Side-chain swaps in an antibody Fv against a CRISPR-associated endonuclease

The binder covered a surface of the CRISPR-associated endonuclease made up of a helix near the N-terminus, a long loop carrying both hydrophobic and charged side chains, and parts of neighbouring helices. The heavy chain met the N-terminal helix and shared the loop with the light chain. All structures and binding effects described here came from computation, not from measurement.

Target sequence: MIKRKVTTDWIVRQIREGKAYRFYLTSDWQKVRDAKKAKEHYECERCRAVGKYSPCEAVHHKLYLKVRPDLALDINNLECLCKDCHYKEHHKYEPKKLKDEFAERW

Starting Fv: VH: QVQLVQSGAEVKKPGASVKVSCKAFGYTSTSSLMHWVRQAPGQGLEWVGWITMEEGLTNYAQKFQGRVTMTRDTSISTAYMELSRLRSDDTAVYYCARPSRSSWGLAIWGQGTMVTVSS VL: DIQMTQSPSSVSASVGDRVTIACRASESIFKSLNWYQQRPGKAPQLLIYAADKLQSGVPSRFSGSGSGTDFTLTINSLQPEDFATYYCQQIRDLPLTFGGGTKLEIK

Predicted complex (target, then binder):
């Protein structure tokens, strides 16, 4: 776990160096991720929207880290997804390299 | 509560450069992004790029790569956009804009700076 | 690049009318879409962000809907100040791109 203060500039520098995965290792990320899971009662938001239950397995940025690094820790920019919804999101239109920049196992 | 005030209109010849300034007034954060967007007369909006205010890291739209330089001076809360090797189709209003804390869109815009490129 | 297509390019309407403006993305952007209003000679103003969230200070007669590739902006009961040009913007991927605009004119 990385315990530095996360800033927009630090995130942009990590992305430029091919080290975006480091953002997901920060304590700042882990705190907001856990807060988002609790806020959504540990449920997949997409499944809940259609009247189904699935547990939250991953927290996803709605606006990608490279596009809005300034919203990286904004809880409203996060979405709880089950394994199936998270897989569909990442395999629908993203190259393998970009996938590593937006979500890591936490 | 934040206001963005841009430098005045410019008339330039083809091949010259122009540097537009954008000064922020009110509460600001050095960790935010400043965007630049342009609009040719009678045309739509076109994103030019953004700059981080703390260290001046940039991301430019590819069509401007190599001709645009964005900088900032945090001591006076001012961002700059310089466009070089001007041509007539660079004639446009250039806006600086930034998001507010509570929204995902560009909530705060400068008044715009008209840049006219003519021989 | 993600292309944004707006339709119609212009629309004529009267005060009190309901108007719907469409925006289509060339690929899924989920809800990563903003709407802006631009009055003649003025900077754009943010109306809607995240497809359906009303920006602070924007009248409730404006609403947005959609997800994925197809989005709409609806203006209920048009007012004289609503005659302007409207732009959608995707914020899913760089470069950020705008639709071509929809000019709303008085009939």
């Amino acid at each position: 776990m990385i315990k530095r203060k996360v800033t927009t500039d630090w995130i942009v520098r990590q992305i430029r160096e091919g080290k975006a995965y480091r953002f997901y290792l920060t304590s700042d990320w882990q705190k907001v991720r856990d807060a988002k899971k609790a806020k959504e009662h540990y449920e997949c938001e997409r499944c809940r929207a259609v009247g189904k239950y699935s547990p939250c397995e991953a927290v996803h940025h709605k606006l990608y880290l490279k596009v809005r690094p300034d919203l990286a820790l904004d809880i409203n920019n996060l979405e709880c997804l089950c394994k199936d919804c998270h897989y569909k999101e990442h395999h629908k239109y993203e190259p393998k390299k970009l996938k590593d920049e937006f979500a890591e196992r936490w | 509560q934040v206001q963005l005030v841009q430098s005045g209109a410019e008339v330039k010849k083809p091949g010259a450069s122009v540097k537009v300034s954008c000064k922020a007034f009110g509460y600001t954060s050095t960790s935010s992004l400043m965007h630049w967007v342009r609009q040719a007369p009678g045309q739509g909006l076109e994103w030019v790029g953004w700059i981080t205010m703390e260290e001046g890291l940039t991301n430019y739209a590819q069509k401007f790569q190599g001709r645009v330089t964005m900088t900032r001076d945090t001591s006076i809360s001012t961002a700059y956009m310089e466009l070089s090797r001007l041509r007539s189709d660079d004639t446009a209003v250039y806006y600086c804009a930034r998001p507010s804390r509570s929204s995902w869109g560009l909530a705060i815009w400068g008044q715009g700076t008209m840049v006219t490129v003519s021989s | 690049d993600i292309q944004m297509t707006q339709s119609p390019s212009s629309v004529s309407a009267s005060v009190g009318d309901r108007v719907t403006i469409a925006c289509r993305a060339s690929e899924s952007i989920f809800k990563s879409l903003n709407w802006y209003q631009q009055r003649p000679g003025k900077a754009p103003q943010l109306l809607i962000y995240a497809a359906d969230k009303l920006q602070s200070g924007v009248p409730s007669r404006f609403s947005g809907s959609g997800s994925g590739t197809d989005f709409t902006l609806t203006i209920n009961s048009l007012q004289p100040e609503d005659f302007a040009t409207y732009y959608c913007q995707q914020i899913r991927d760089l470069p950020l791109t705008f639709g071509g605009g929809t000019k709303l004119e008085i009939k």

Residues were numbered sequentially along each chain, and binder residues are marked heavy or light. Each trial was compared with the parent sequence, meaning the best design up to that point.

The first trial made the swap heavy T52K in CDR-H2, where the threonine lay against target D9 and hydrogen-bonded to it. Against the parent sequence, the variant lost heavily on predicted affinity. No reliable binding pose emerged. Although lysine could in principle pair with an aspartate, it was probably too long for a site that suited a short hydroxyl side chain.

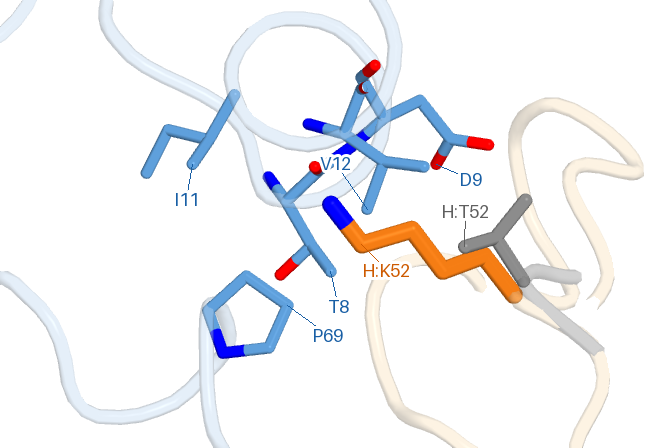
Heavy T52K is laid onto the parent pose near target T8, D9 and V12, with the old side chain gray, the new one orange and target residues blue. These views use one predicted model apiece and draw its polar contacts as dashes; the text goes by what most predictions agree on, which may be fewer bonds.

Light L94F replaced a CDR-L3 leucine that rested on target V67. Predicted binding fell sharply, and the Fv could not be placed with confidence. Since phenylalanine is also hydrophobic, the likely difficulty was the size or flat shape of its ring.

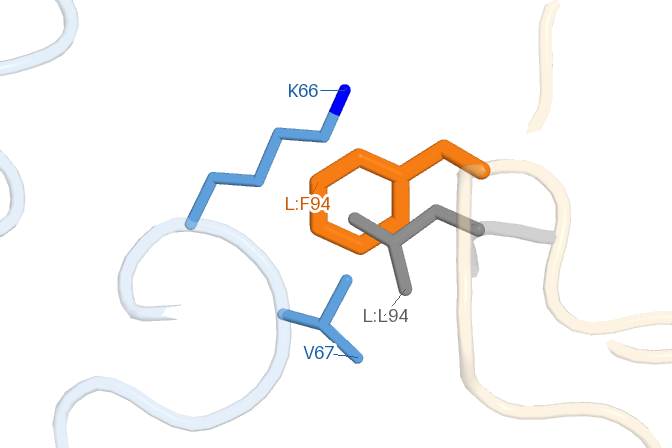
Light L94F is shown with target K66 and V67.

Heavy W104V altered the CDR-H3 tryptophan that contacted target K62, L63, L71 and N77 and made a backbone hydrogen bond to target R68. The model suggested that the swap greatly hindered recognition of the target. It gave no dependable complex, and valine was presumably too small to cover the stretch of loop spanned by the indole.

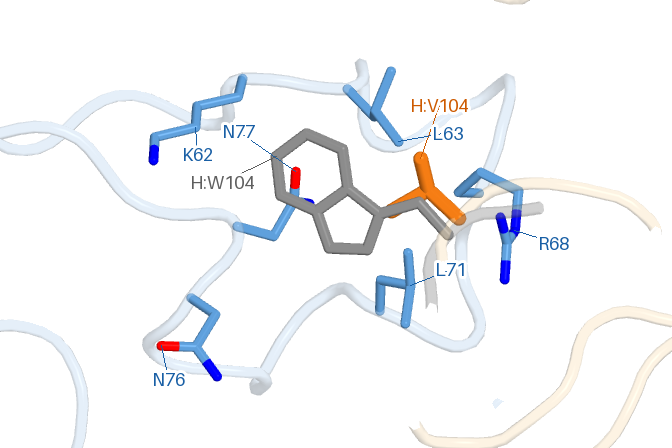
Heavy W104V is shown among target K62, L63, R68, L71 and N77.

The next trial combined heavy W104E/light L94Y, changing both the tryptophan on the target loop and the leucine on target V67. This variant seemed, by prediction, to bind far less strongly than the parent sequence. Its pose was uncertain. Neither swap could be blamed alone, although the result agreed with the earlier losses at each position.

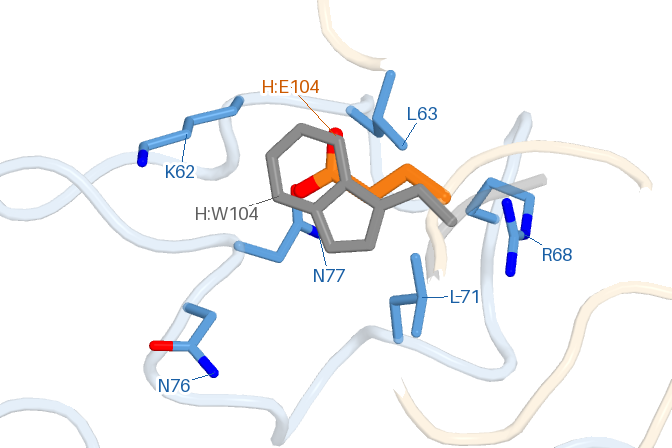
Heavy W104E is shown with target K62, L63, R68, L71 and N77.

Heavy P99A replaced a CDR-H3 proline that sat against target R68. With this swap, the binder appeared to hold the target more tightly in the model, and it was carried forward. The alanine only grazed target R68, and heavy E54 no longer pressed on target D9. The contacts did not clearly explain the gain, though removing the proline may have relaxed the loop or eased the meeting of those acidic side chains.

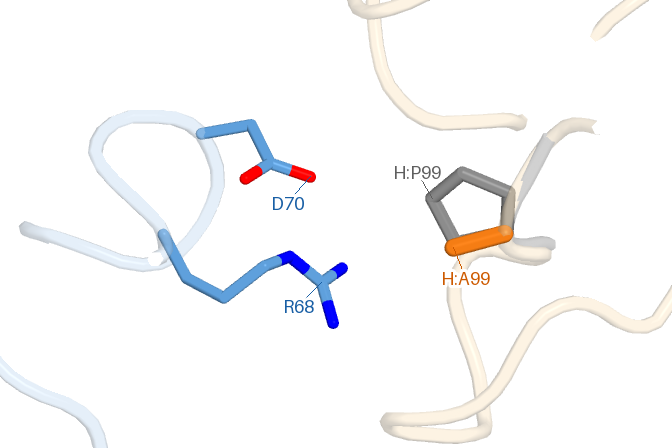
Heavy P99A is shown beside target R68 and D70.

Light I91A/L94D changed the CDR-L3 residues that touched target L63 and V67, respectively. The variant lost by a wide margin to the parent sequence on computed affinity. The alanine still reached target L63, while the aspartate left target V67 for a salt bridge with target K66. Elsewhere, heavy W50 gained a hydrogen bond to the target V67 backbone, heavy W104 met target N76, and light F30 met target E89. These additions apparently did not repay the loss of hydrophobic bulk.

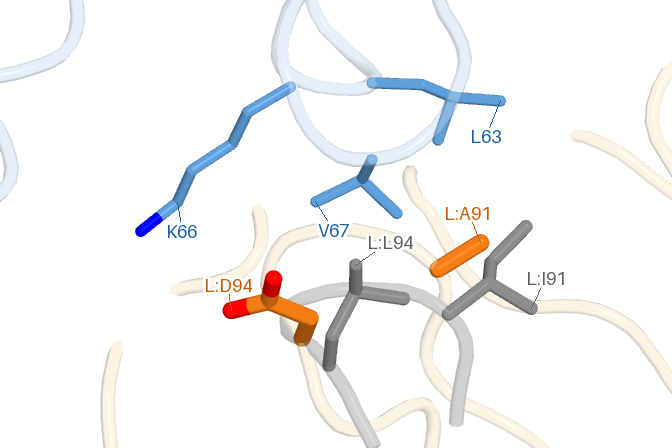
Light I91A/L94D is shown with target L63, K66 and V67.

Light L94E changed only the leucine on target V67. The prediction put binding far down. Glutamate also formed a salt bridge with target K66 at the expense of the valine contact. Taken with the aromatic swaps, this suggested a need for a medium-sized aliphatic side chain, with little to gain from another acid when light D93 already paired with that lysine.

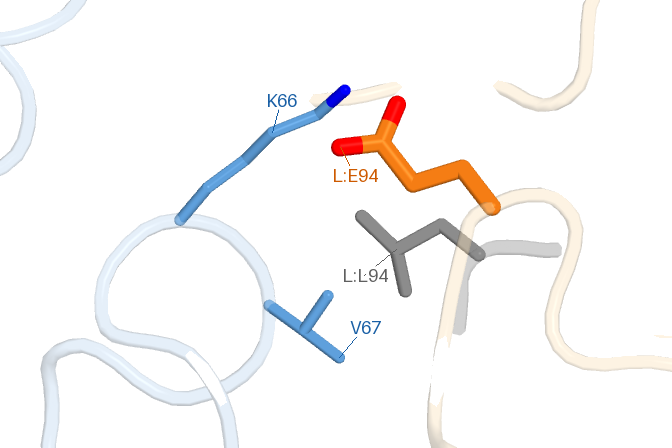
Light L94E is shown next to target K66 and V67.

Heavy W104R returned to the tryptophan, which in the parent sequence now lay on target K62, L63 and L71 and retained its backbone bond to target R68. Modelling indicated that recognition was severely impaired. Arginine kept that bond and the contacts with target L63 and L71, and added a salt bridge to target D74, but it lost target K62. As with valine and glutamate, the missing feature was probably the broad aromatic face.

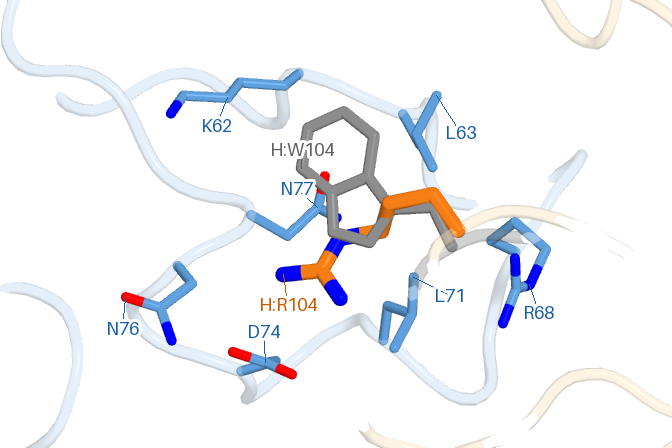
Heavy W104R is shown with target K62, L63, R68, L71 and D74.

Heavy L57I altered a CDR-H2 leucine lying across target D9, V12 and R13 on the N-terminal helix. The variant was predicted to bind less strongly than the parent sequence. Isoleucine retained target D9 and V12 but lost target R13, suggesting that branching closer to the backbone shortened its reach along the helix.

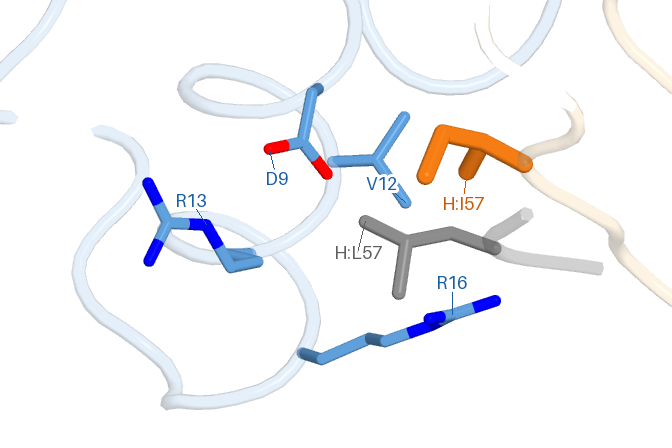
Heavy L57I is shown against target D9, V12, R13 and R16.

Heavy E55S replaced a CDR-H2 glutamate that formed a salt bridge with target R13 and touched target D9, making a backbone hydrogen bond to it despite their like charges. With serine, the modelled binder held the target about as tightly, and the parent sequence was retained. Serine touched and hydrogen-bonded to target D9, while heavy T52 lost its packing there. Relief of the repulsion may have offset the lost salt bridge.

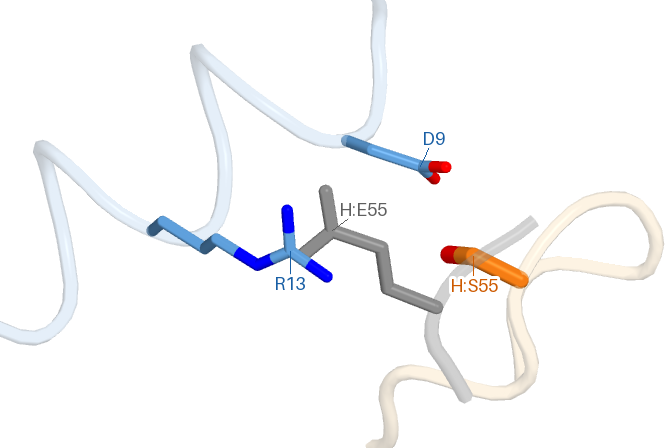
Heavy E55S is shown with target D9 and R13.

Heavy T52A/light D93L changed the threonine bonded to target D9 and the CDR-L3 aspartate paired with target K66. On predicted affinity, the variant fell far behind the parent sequence. No trustworthy pose was obtained. Each swap removed a polar group that had a partner on the target, a plausible cause, but their shares could not be separated.

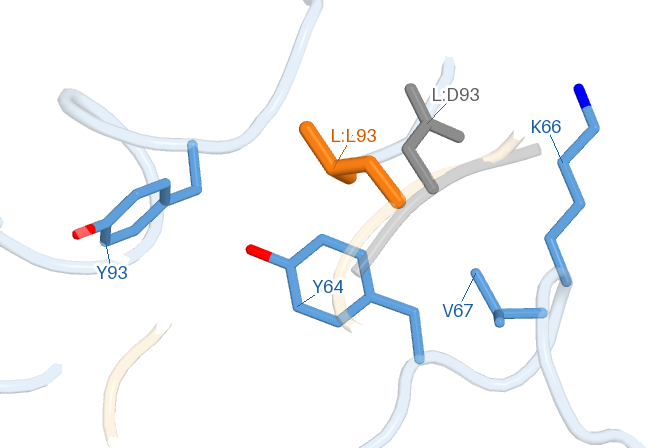
Light D93L is shown near target Y64, K66, V67 and Y93.

Heavy L33H replaced a CDR-H1 leucine in contact with target D70. Computed binding dropped steeply. The complex was too uncertain for contacts to explain the result, although a rigid, polar ring may have fitted poorly in the space left by leucine.

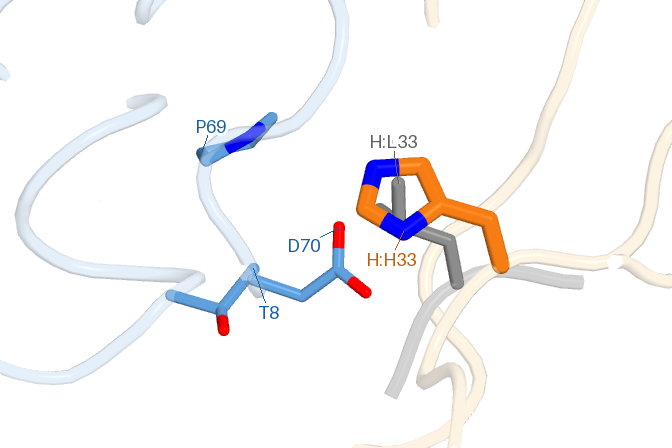
Heavy L33H is shown with target T8, P69 and D70.

Heavy S103D/light I91Y changed a CDR-H3 serine with no persistent target contact and the isoleucine on target L63. The model suggested much poorer recognition of the target. The aspartate found no stable partner, the tyrosine stayed on target L63, and light F30 gained contact with target E89, but heavy W104 lost its backbone bond to target R68. Either the adjacent charge or the larger ring could have disturbed CDR-H3.

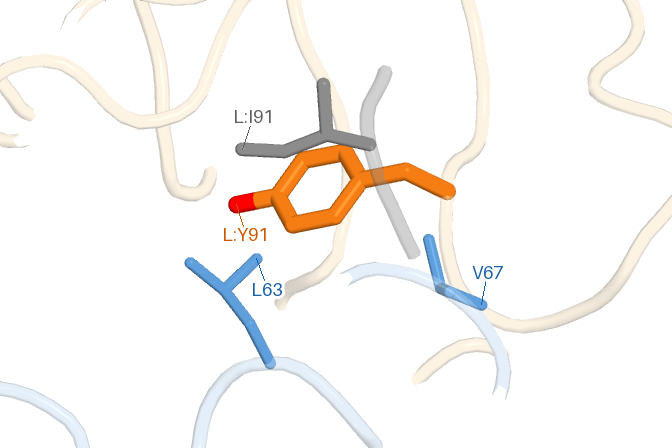
Light I91Y is shown beside target L63 and V67.

Heavy S32F/T52H replaced the CDR-H1 serine and CDR-H2 threonine that hydrogen-bonded to target T8 and D9, respectively. The variant was expected to bind much less strongly than the parent sequence. Its position on the target was unresolved. Rings in place of small hydroxyl side chains probably crowded the helix, although the trial isolated neither swap.

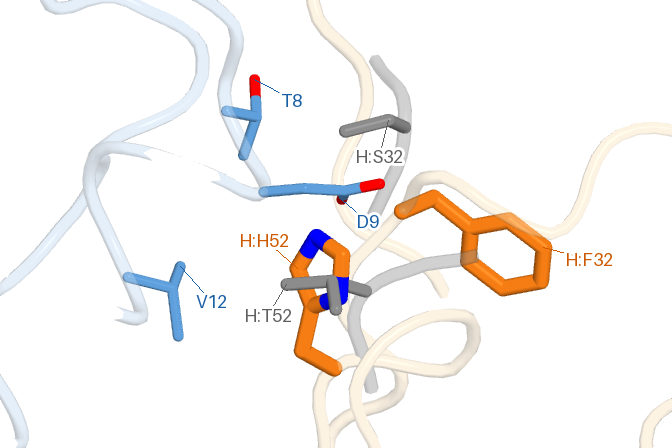
Heavy S32F/T52H is shown with target T8, D9 and V12.

Heavy E54G/light S28Y changed a CDR-H2 glutamate close to the like-charged target D9 and a CDR-L1 serine that only brushed target K92. With this pair, the binder appeared to bind more tightly in the prediction, and both swaps entered the parent sequence. Glycine scarcely contacted target D9, heavy T52 lost its packing on that residue, and tyrosine hydrogen-bonded to target E89. The gain could have come from reduced repulsion, the longer reach of tyrosine, or both.

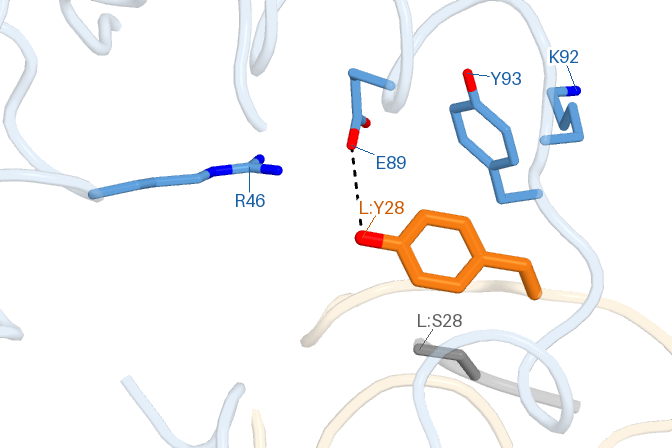
Light S28Y is shown with target R46, E89, K92 and Y93.

Light S32N replaced a CDR-L1 serine that made only marginal contact with target K62 and L63. The variant beat the parent sequence on predicted affinity and was kept. Asparagine hydrogen-bonded to the target K62 backbone and settled against target L63, while light Y28 gained packing on target E89 and light F30 on target K62. The slightly longer amide probably bridged a gap that serine had left open.

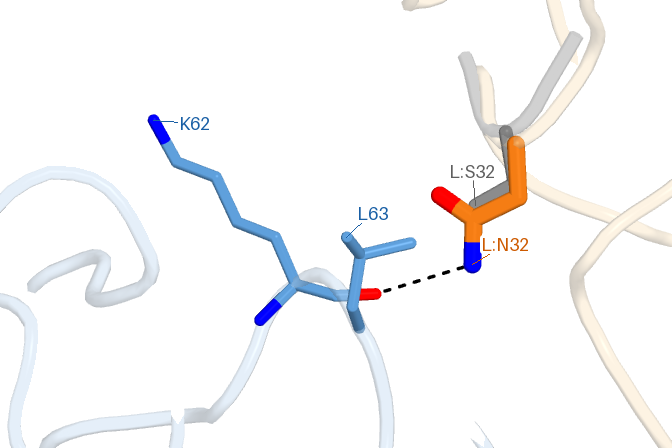
Light S32N is shown with target K62 and L63.

The best design overall carried heavy E54G/P99A and light S28Y/S32N. Its predicted binding was far better than that of the starting Fv, and its interface was modelled with confidence.

Final Fv: VH: QVQLVQSGAEVKKPGASVKVSCKAFGYTSTSSLMHWVRQAPGQGLEWVGWITMGEGLTNYAQKFQGRVTMTRDTSISTAYMELSRLRSDDTAVYYCARASRSSWGLAIWGQGTMVTVSS VL: DIQMTQSPSSVSASVGDRVTIACRASEYIFKNLNWYQQRPGKAPQLLIYAADKLQSGVPSRFSGSGSGTDFTLTINSLQPEDFATYYCQQIRDLPLTFGGGTKLEIK

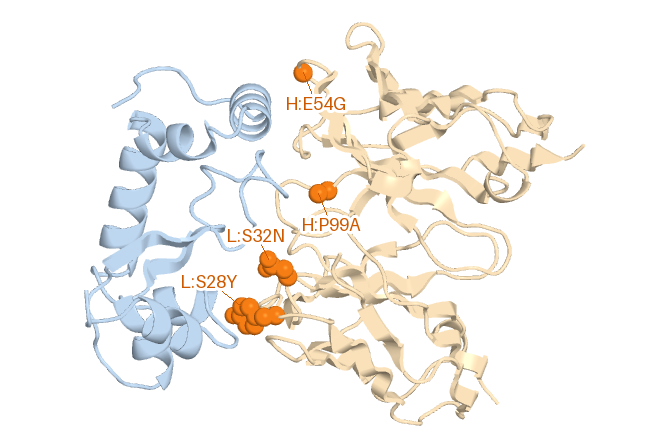
The final complex is shown with the target pale blue, the binder pale orange and the side chains that differ from the start as orange spheres.

Along the target loop, the predictions favored hydrophobic side chains of particular shapes: tryptophan at heavy 104 against target K62 and L63, and leucine at light 94 against target V67. Beside them, they favored an asparagine at light 32 that could reach the target backbone. The best design also retained light I91 on target L63, light D93 paired with target K66, and light R92 on target Y64 and E89, although none of these was varied alone.

On the N-terminal helix, the predictions favored a small hydrogen-bonding threonine at heavy 52 and leucine over isoleucine at heavy 57, while heavy 55 accepted glutamate or serine. Near target R68 and D70, they preferred alanine to proline at heavy 99 and leucine to histidine at heavy 33. Glycine at heavy 54 and tyrosine at light 28 were supported only as a pair. The changes to avoid, according to the predictions, were bulky side chains at heavy 52, rings or acids at light 94, and replacement of the heavy 104 tryptophan, even where a new salt bridge came in exchange.